# A nanobody against a polymerase nucleotidyl transferase domain

A glutamate projects from a strand near the C-terminus of the target, a polymerase nucleotidyl transferase domain-containing protein, and the starting nanobody gathers polar CDR2 side chains around it. Every structure here is a prediction, and each effect on binding is judged from how the modelled interface scores, with nothing measured.

Target: MPVRSLNSSVLKWPDKEAAVLSLLEWTKEIVKNRDDIVKVGYFGSYARGDWGVGSDLDIIVIVKKSEIPFDKRSAEWDTEGISVPVDLLVYTEEEYENMKTSNSGFCRAIEKEVEWIYPY

Starting nanobody: DVQLQESGGGLVQAGGSLRLSCAASGSLSSFVFKGWWRQAPGKEREFVARINRSGSTYLADSVKGRFTISIDSAENTLALQMNRLKPEDTAVYYCFAIGANDYWGQGTQVTVSS

The two are predicted to dock like this:
Amino acid sequence: MPVRSLNSSVLKWPDKEAAVLSLLEWTKEIVKNRDDIVKVGYFGSYARGDWGVGSDLDIIVIVKKSEIPFDKRSAEWDTEGISVPVDLLVYTEEEYENMKTSNSGFCRAIEKEVEWIYPY
Amino acid sequence: DVQLQESGGGLVQAGGSLRLSCAASGSLSSFVFKGWWRQAPGKEREFVARINRSGSTYLADSVKGRFTISIDSAENTLALQMNRLKPEDTAVYYCFAIGANDYWGQGTQVTVSS
């Protein structure tokens, strides 16, 4: 049976809640066709709750491996299903673990805020 | 298949408090988002509050400072503490759980009299 979505036209969400829900729906779609996705999360203003009109949704995806250079990865991803502009970061599992062990200030900031939505 | 069942609704005077509970037949900790929405007669459904799997909470502006959302892991229940209730809080309140699949309950009536 089809699963009823809370992001349907019958249920009206505030704009920021709708954006976060659209990310979850997008995640459900991408994991149907891939088995290499380790984690998906959001951070930044949407995770802190202090977003403003026009804020980008900051997304982080962890994949098992990638042959694509880091600075070109986000262009390979179709984010059409997400209802607001996105800033997408795609790390390999090894890259992300290395950032954590190297005490990266950027990684610490992400880890403080991130809301992981996948795995479910 | 998860079943959600709300309780704790009723009639209360303005300024009073109520605590809603939502019991789940499956583990609430496995859902990415859990929360409440409400619908007053003749109005569209309105988001009230959610709690993420991380424990972070988000409340609608209309209820910030008055409502608190929490999870009791031992009882596997989602709660909405509603303080300083106003007549405009009168609605049917629905709990929801969102993850791989989405679920919501059948609702509990809250009526706030002046």
């Amino acid at each position: 049976m089809p699963v009823r979505s809370l992001n349907s036209s019958v249920l009206k969400w505030p704009d920021k809640e709708a954006a976060v829900l659209s990310l979850l729906e997008w995640t459900k779609e991408i994991v149907k066709n891939r088995d290499d996705i380790v984690k998906v999360g959001y951070f930044g203003s949407y995770a802190r709750g202090d977003w403003g009109v026009g804020s980008d949704l900051d997304i982080i995806v962890i994949v098992k491996k990638s042959e694509i250079p880091f600075d070109k990865r986000s262009a390979e991803w179709d984010t059409e299903g997400i209802s607001v502009p996105v800033d997408l970061l795609v790390y390999t599992e090894e890259e992300y673990e290395n950032m954590k062990t190297s005490n990266s200030g950027f990684c610490r900031a992400i880890e403080k805020e991130v809301e992981w939505i996948y795995p479910y | 298949d998860v079943q959600l069942q709300e309780s704790g609704g009723g009639l209360v005077q303005a300024g009073g408090s109520l605590r809603l509970s939502c019991a789940a037949s499956g583990s609430l900790s496995s859902f990415v988002f859990k929360g409440w929405w409400r619908q007053a007669p003749g109005k569209e459904r309105e988001f009230v509050a959610r709690i993420n799997r991380s424990g972070s909470t988000y409340l609608a502006d209309s209820v910030k400072g008055r409502f608190t959302i929490s999870i009791d892991s031992a009882e596997n229940t989602l709660a909405l503490q509603m303080n300083r209730l106003k007549p405009e809080d009168t609605a049917v309140y629905y709990c929801f759980a969102i993850g791989a699949n989405d679920y919501w309950g059948q609702g509990t009536q809250v009526t706030v009299s002046s």

Numbering runs sequentially along each chain and follows no antibody scheme. The glutamate is target E115. Nearby, CDR1 lies against a target helix, while the framework and CDR3 cover target L6, L11 and W13. Each step makes replacements in the current lead, initially the starting nanobody.

## CDR2 and the glutamate strand

Step 1 makes S54N in CDR2, where the serine hydrogen-bonds to target E115. The variant underperforms badly in silico. It has no reliable pose, perhaps because the longer amide fits poorly where a hydroxyl sat.

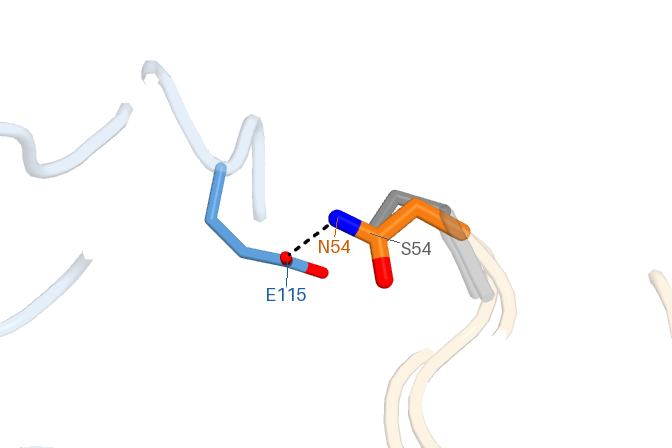
S54N beside target E115, with the old side chain gray, the new one orange and target residues blue. Throughout, dashed lines are the polar contacts of just the one model drawn; the discussion ignores those that don't recur across predictions.

Step 2 tries S54N+N101R, pairing that replacement with one at a CDR3 asparagine that has no lasting target contact. By the score it is far inferior. The pose is again uncertain, and S54N could account for that without the arginine.

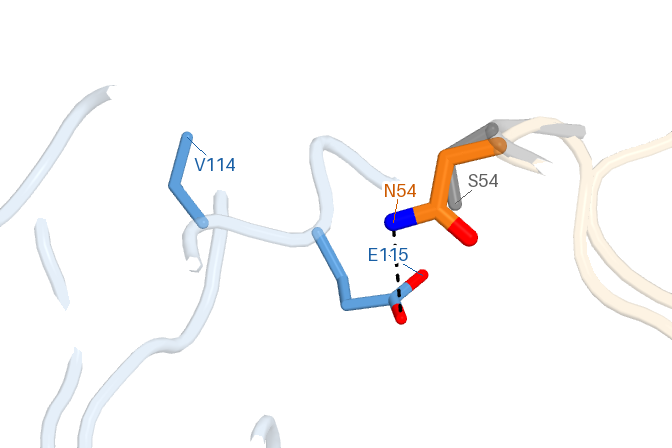
S54N with target V114 and E115.

Step 3, S56R, replaces another CDR2 serine bonded to target E115. It outperforms the starting design in silico and becomes the current lead. The arginine forms a salt bridge with E115, packs against it and target A47, and hydrogen-bonds to the backbone of A47 and E113. Its charge and reach probably outweigh the packing lost at binder V32 and R50.

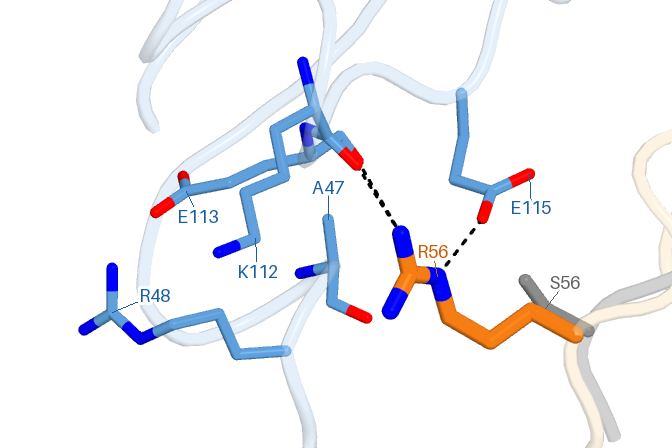
S56R among target A47, R48, K112, E113 and E115.

Step 4 is N52K+R56Q. Binder N52 hydrogen-bonds to target Y42 and E115, and R56 supplies the new salt bridge. The pair proves far inferior by the score, with no dependable pose. Glutamine lacks the charge and lysine may crowd position 52, but the effects cannot be separated.

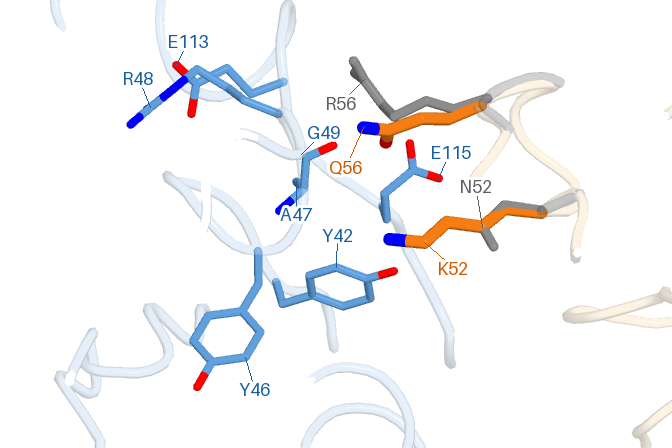
N52K+R56Q overlaid on the lead's pose, near target Y42, A47, E113 and E115.

## CDR2, CDR3 and the flanking helices

Step 5 combines Y58L+A100E+Y103N. In CDR2, Y58 rests on target K16 and bonds to the A47 backbone. In CDR3, A100 lies against target Y120 with its backbone bonded to K28, and Y103 grazes V3. The combination is superior by the score, and all three replacements carry forward.

L58 now packs on target P14, a suitable nonpolar partner, while E100 keeps the alanine's contacts and N103 makes no consistent ones. Binder V32 gains target L24, W37 gains K12, F47 leaves E17, and F33 trades L24 and I117 for E17. The interface seems to resettle, and no single replacement can take the credit.

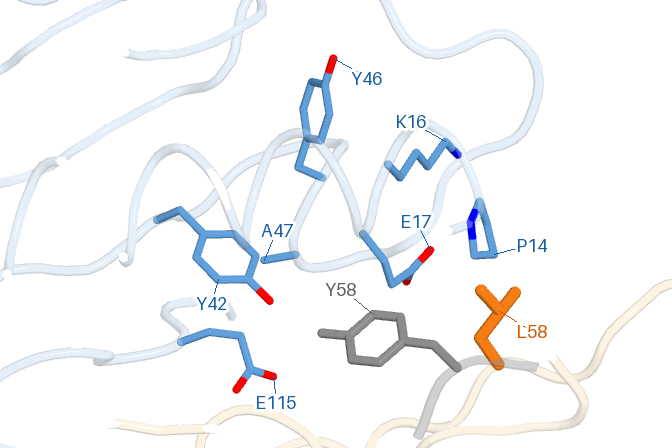
Y58L near target P14, K16, E17 and A47.

Step 6 brings F31Y+S54N. CDR1's F31 has no regular target partner, whereas S54 now holds target E115 through both side chain and backbone. In silico the variant underperforms heavily. No pose is trustworthy, and the earlier steps make the asparagine the likelier cause.

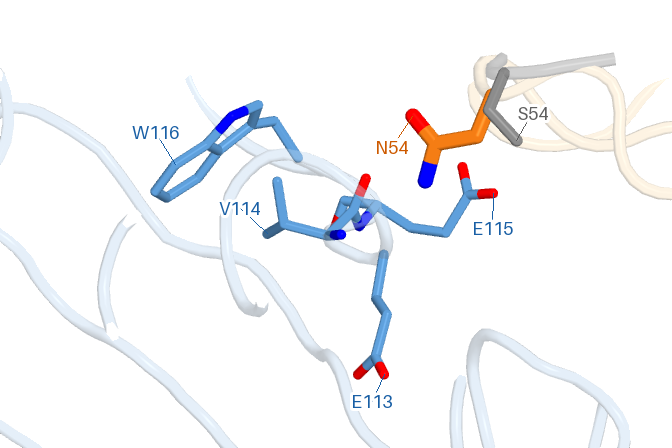
S54N overlaid on the lead's pose, along target E113 to W116.

Step 7, S54Y+G99V+E100K, alters that serine and the CDR3 residues whose backbones bond to target K28, with E100 also touching Y120. The result is far inferior by the score and cannot be placed reliably. Bulk at 54, a stiffer backbone at 99 or a positive charge near K28 could each contribute.

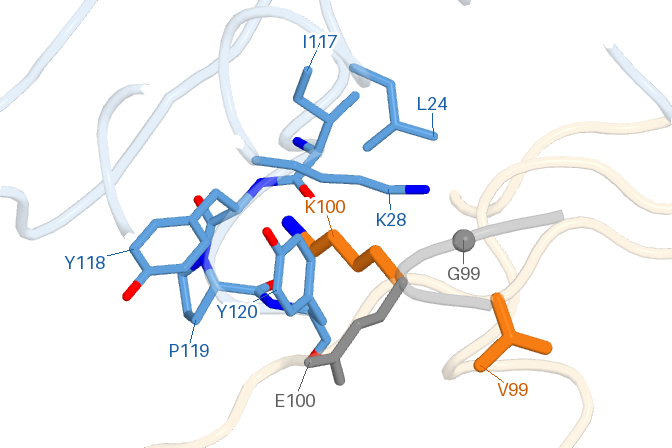
G99V+E100K overlaid on the lead's pose, near target L24, K28 and Y120.

Step 8 tests S54N alone in the current lead, replacing the serine bonded to target E115. It underperforms by a wide margin in silico. This time a pose emerges: the asparagine merely rests against E115 and bonds to the target V114 backbone instead. Losing the hydrogen bonds to the glutamate is the likely cost.

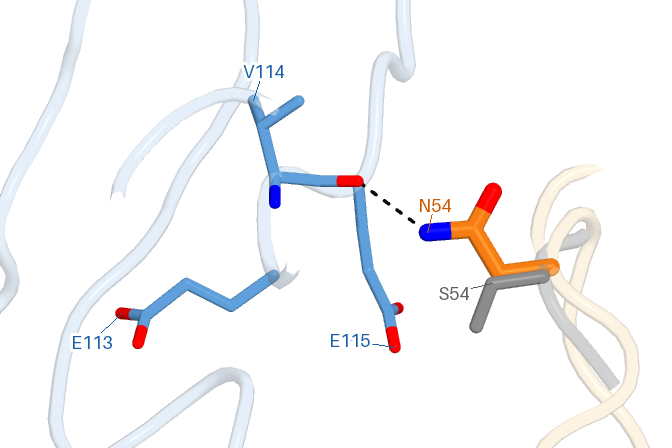
S54N with target E113, V114 and E115.

Step 9 makes F33Y+R56K+L58K. CDR1's F33 packs against target E17, V20 and L21, R56 engages E115 and the K112 and E113 backbone, and L58 covers P14. The score rates the variant far inferior, and its pose is unresolved. Possible reasons include a hydroxyl on a nonpolar patch, the loss of arginine's broad hydrogen-bonding group, and a lysine near target K16.

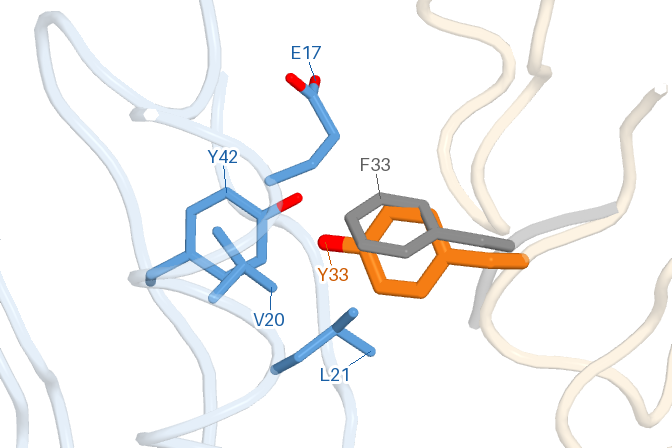
F33Y overlaid on the lead's pose, facing target E17, V20, L21 and Y42.

Step 10, E100K+D102N, changes CDR3 where E100 meets target K28 and Y120 and D102 hydrogen-bonds to target S8. It underperforms sharply in silico, without a credible pose. Making this acidic loop positive beside K28 may be unfavorable, though neither replacement is isolated.

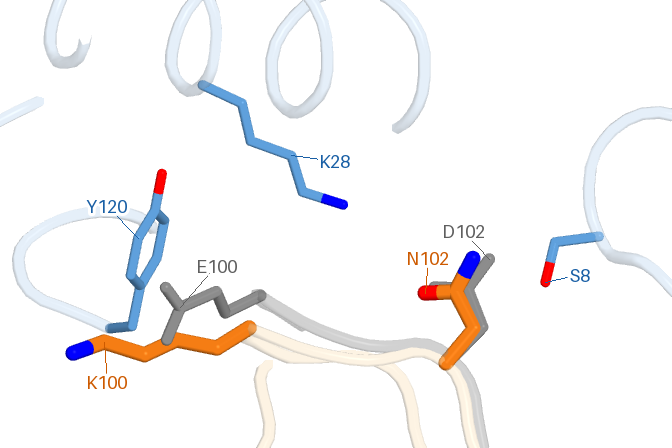
E100K+D102N overlaid on the lead's pose, with target S8, K28 and Y120.

## CDR1 and its neighboring loops

Step 11 pairs F31Y+N52S. Binder F31 still lacks a stable contact, while N52 packs against and bonds to target E115. This variant outperforms the current lead in silico and takes its place. S52 keeps the hydrogen bond with a smaller side chain, and Y31 finds no steady partner. Less crowding around the glutamate is plausible, but the contacts do not settle which replacement helps.

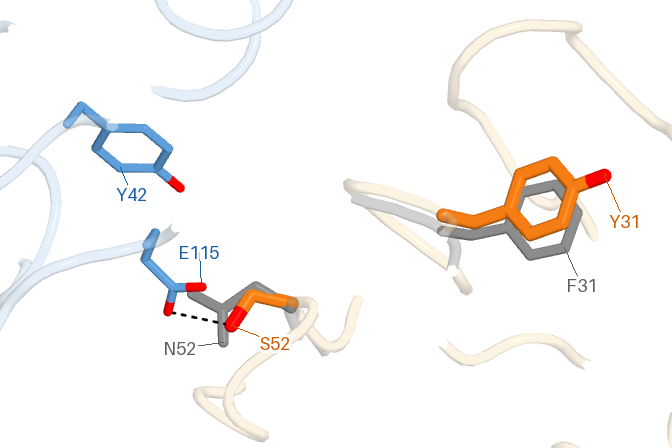
F31Y+N52S, with target Y42 and E115.

Step 12 is F33Y+E100G, changing the ring on target E17, V20 and L21 and the glutamate against Y120. By the score it is far inferior, and no convincing pose forms. The added hydroxyl is again a suspect, but glycine could also loosen CDR3.

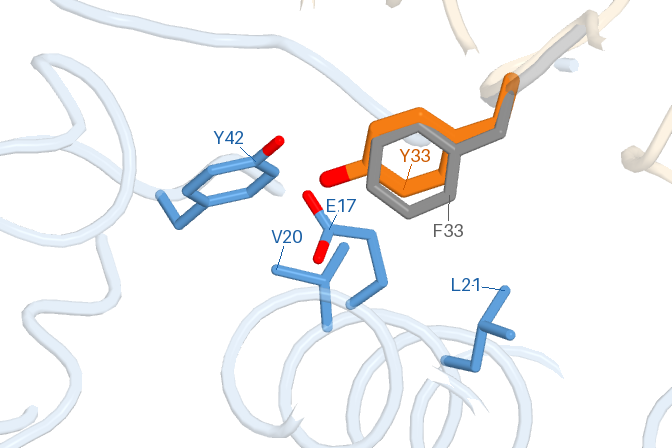
F33Y overlaid on the lead's pose, beside target E17, V20, L21 and Y42.

Step 13 combines S54K+F96I+E100S. Binder S54 bonds to target E115, CDR3's F96 packs against W13, and E100 contacts K28 and Y120. The set underperforms severely in silico. K54 keeps the backbone bond to E115, but its side chain reaches to the target E111 backbone and forms no salt bridge. I96 leaves W13 and only brushes L11, and S100 loses the K28 bond. Any of these losses could matter.

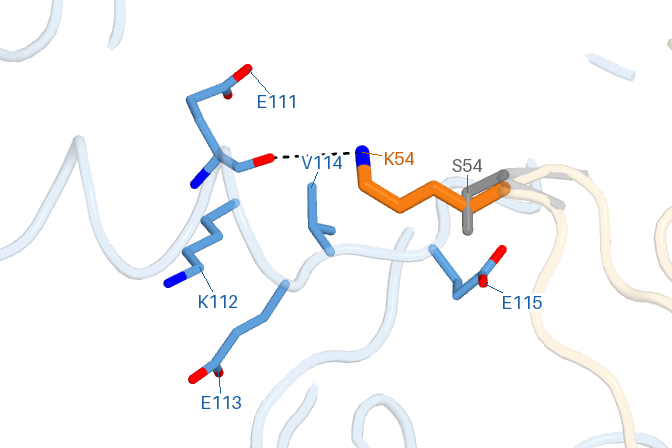
S54K along target E111 to E115.

Step 14 makes V32M in CDR1, where valine packs on target L24 and I117. The methionine is inferior by the score, though less drastically than the other rejected variants. It keeps those partners and adds target V20 and L21, so contacts alone do not explain the result. A flexible chain may cost more to order than compact valine.

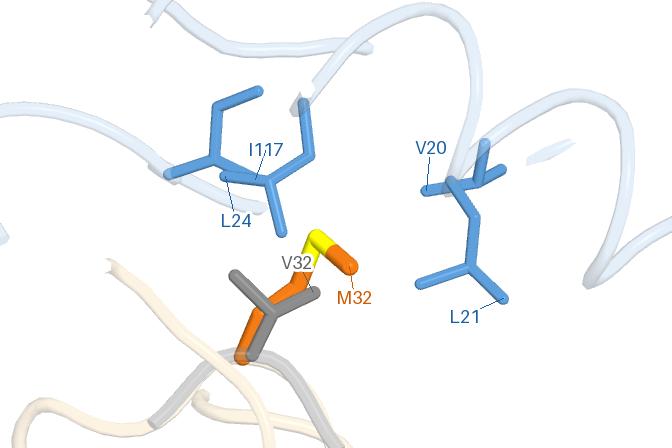
V32M against target V20, L21, L24 and I117.

## Around the C-terminal strand

Step 15, S52N+R56S+E100A, restores three starting residues. Binder S52 bonds to target E115, R56 links E115 with A47, K112 and E113, and E100 meets K28 and Y120. In silico it underperforms greatly, with no secure pose. The missing arginine is a likely contributor, given step 3.

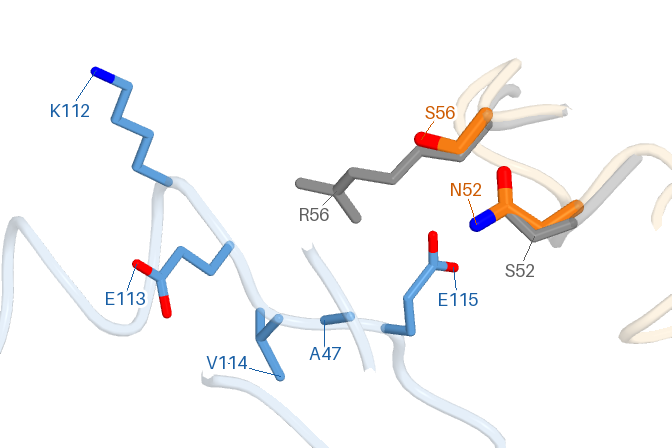
S52N+R56S overlaid on the lead's pose, near target A47, K112, E113 and E115.

Step 16 makes R53Y+N101D+D102N. CDR2's R53 rests on target W116 and bonds to the W116 and P119 backbone, while N101 skims K28 and D102 bonds to S8. The variant is far inferior by the score and its placement is uncertain. Tyrosine probably cannot reproduce arginine's backbone bonds, although the CDR3 replacements may share the blame.

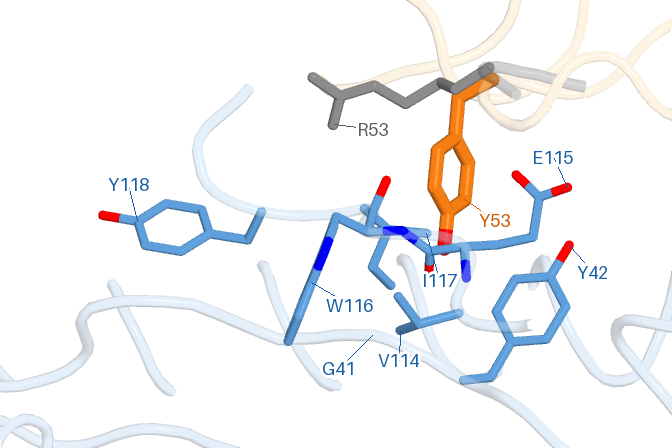
R53Y overlaid on the lead's pose, beside target Y42 and V114 to Y118.

Step 17 tries R56S+E100A, replacing the arginine paired with target E115 and the glutamate near K28 and Y120. It underperforms the current lead by a large margin in silico. A100 preserves the glutamate's contacts, whereas S56 hardly reaches E115 and loses the rest of the arginine's network. That points toward position 56.

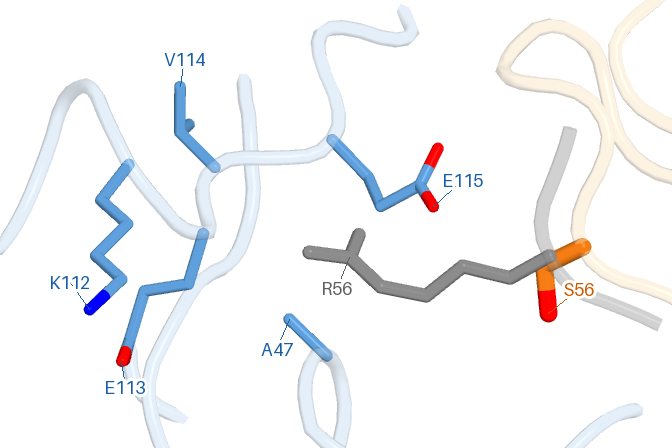
R56S near target A47, K112, E113 and E115.

Step 18, S54G, removes the serine side chain bonded to target E115. The score finds it far inferior. Glycine retains the backbone bond but loses the side-chain one, which suggests that the hydroxyl matters as well as small size.

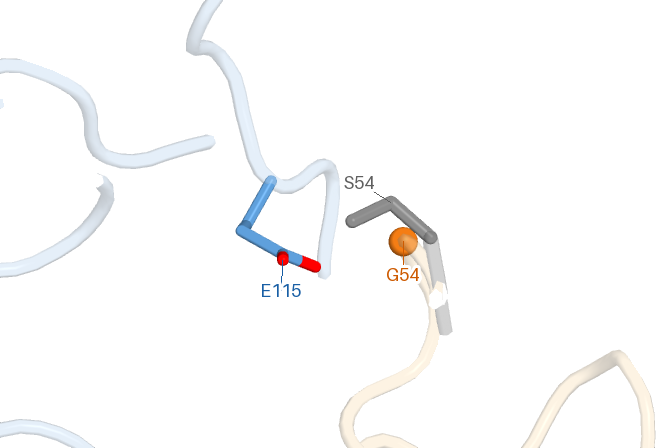
S54G beside target E115.

## What the target wants

The best design is the lead from step 11, carrying F31Y+N52S+S56R+Y58L+A100E+Y103N. It is far superior to the start by the score, and its interface is predicted with confidence.

Final nanobody: DVQLQESGGGLVQAGGSLRLSCAASGSLSSYVFKGWWRQAPGKEREFVARISRSGRTLLADSVKGRFTISIDSAENTLALQMNRLKPEDTAVYYCFAIGENDNWGQGTQVTVSS

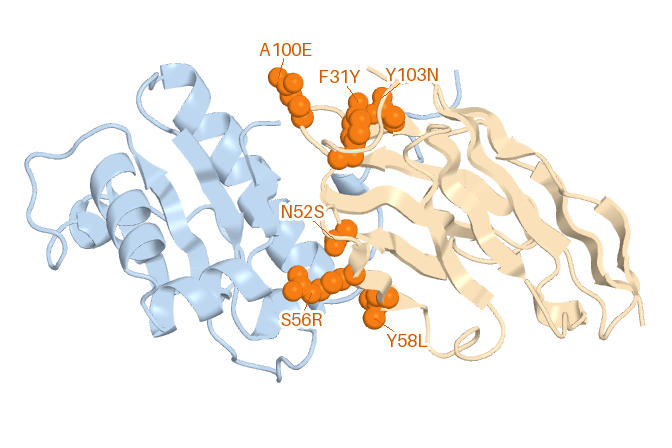
The final complex, with the target pale blue, the binder pale orange and side chains that differ from the start as orange spheres.

The predictions favor a CDR2 built around target E115. Binder position 54 needs serine's short hydroxyl side chain, position 56 does best with an arginine that reaches both the carboxylate and nearby backbone, and position 52 suits serine. R53 extends the hydrogen bonding to target W116 and P119.

Elsewhere the models favor compact V32 on target L24 and I117, F33 on V20 and L21, and L58 on P14. Binder F47, F96 and I98 cover target W13, while W37 and W104 cover L11. An acidic CDR3 sits well near target K28 and S8.

The clearest things to avoid are asparagine or glycine at binder position 54 and methionine at 32. Larger residues at 54, loss of R53 or R56, tyrosine at 33 and lysine at 100 also look unfavorable in the predictions, though that evidence comes from combined replacements.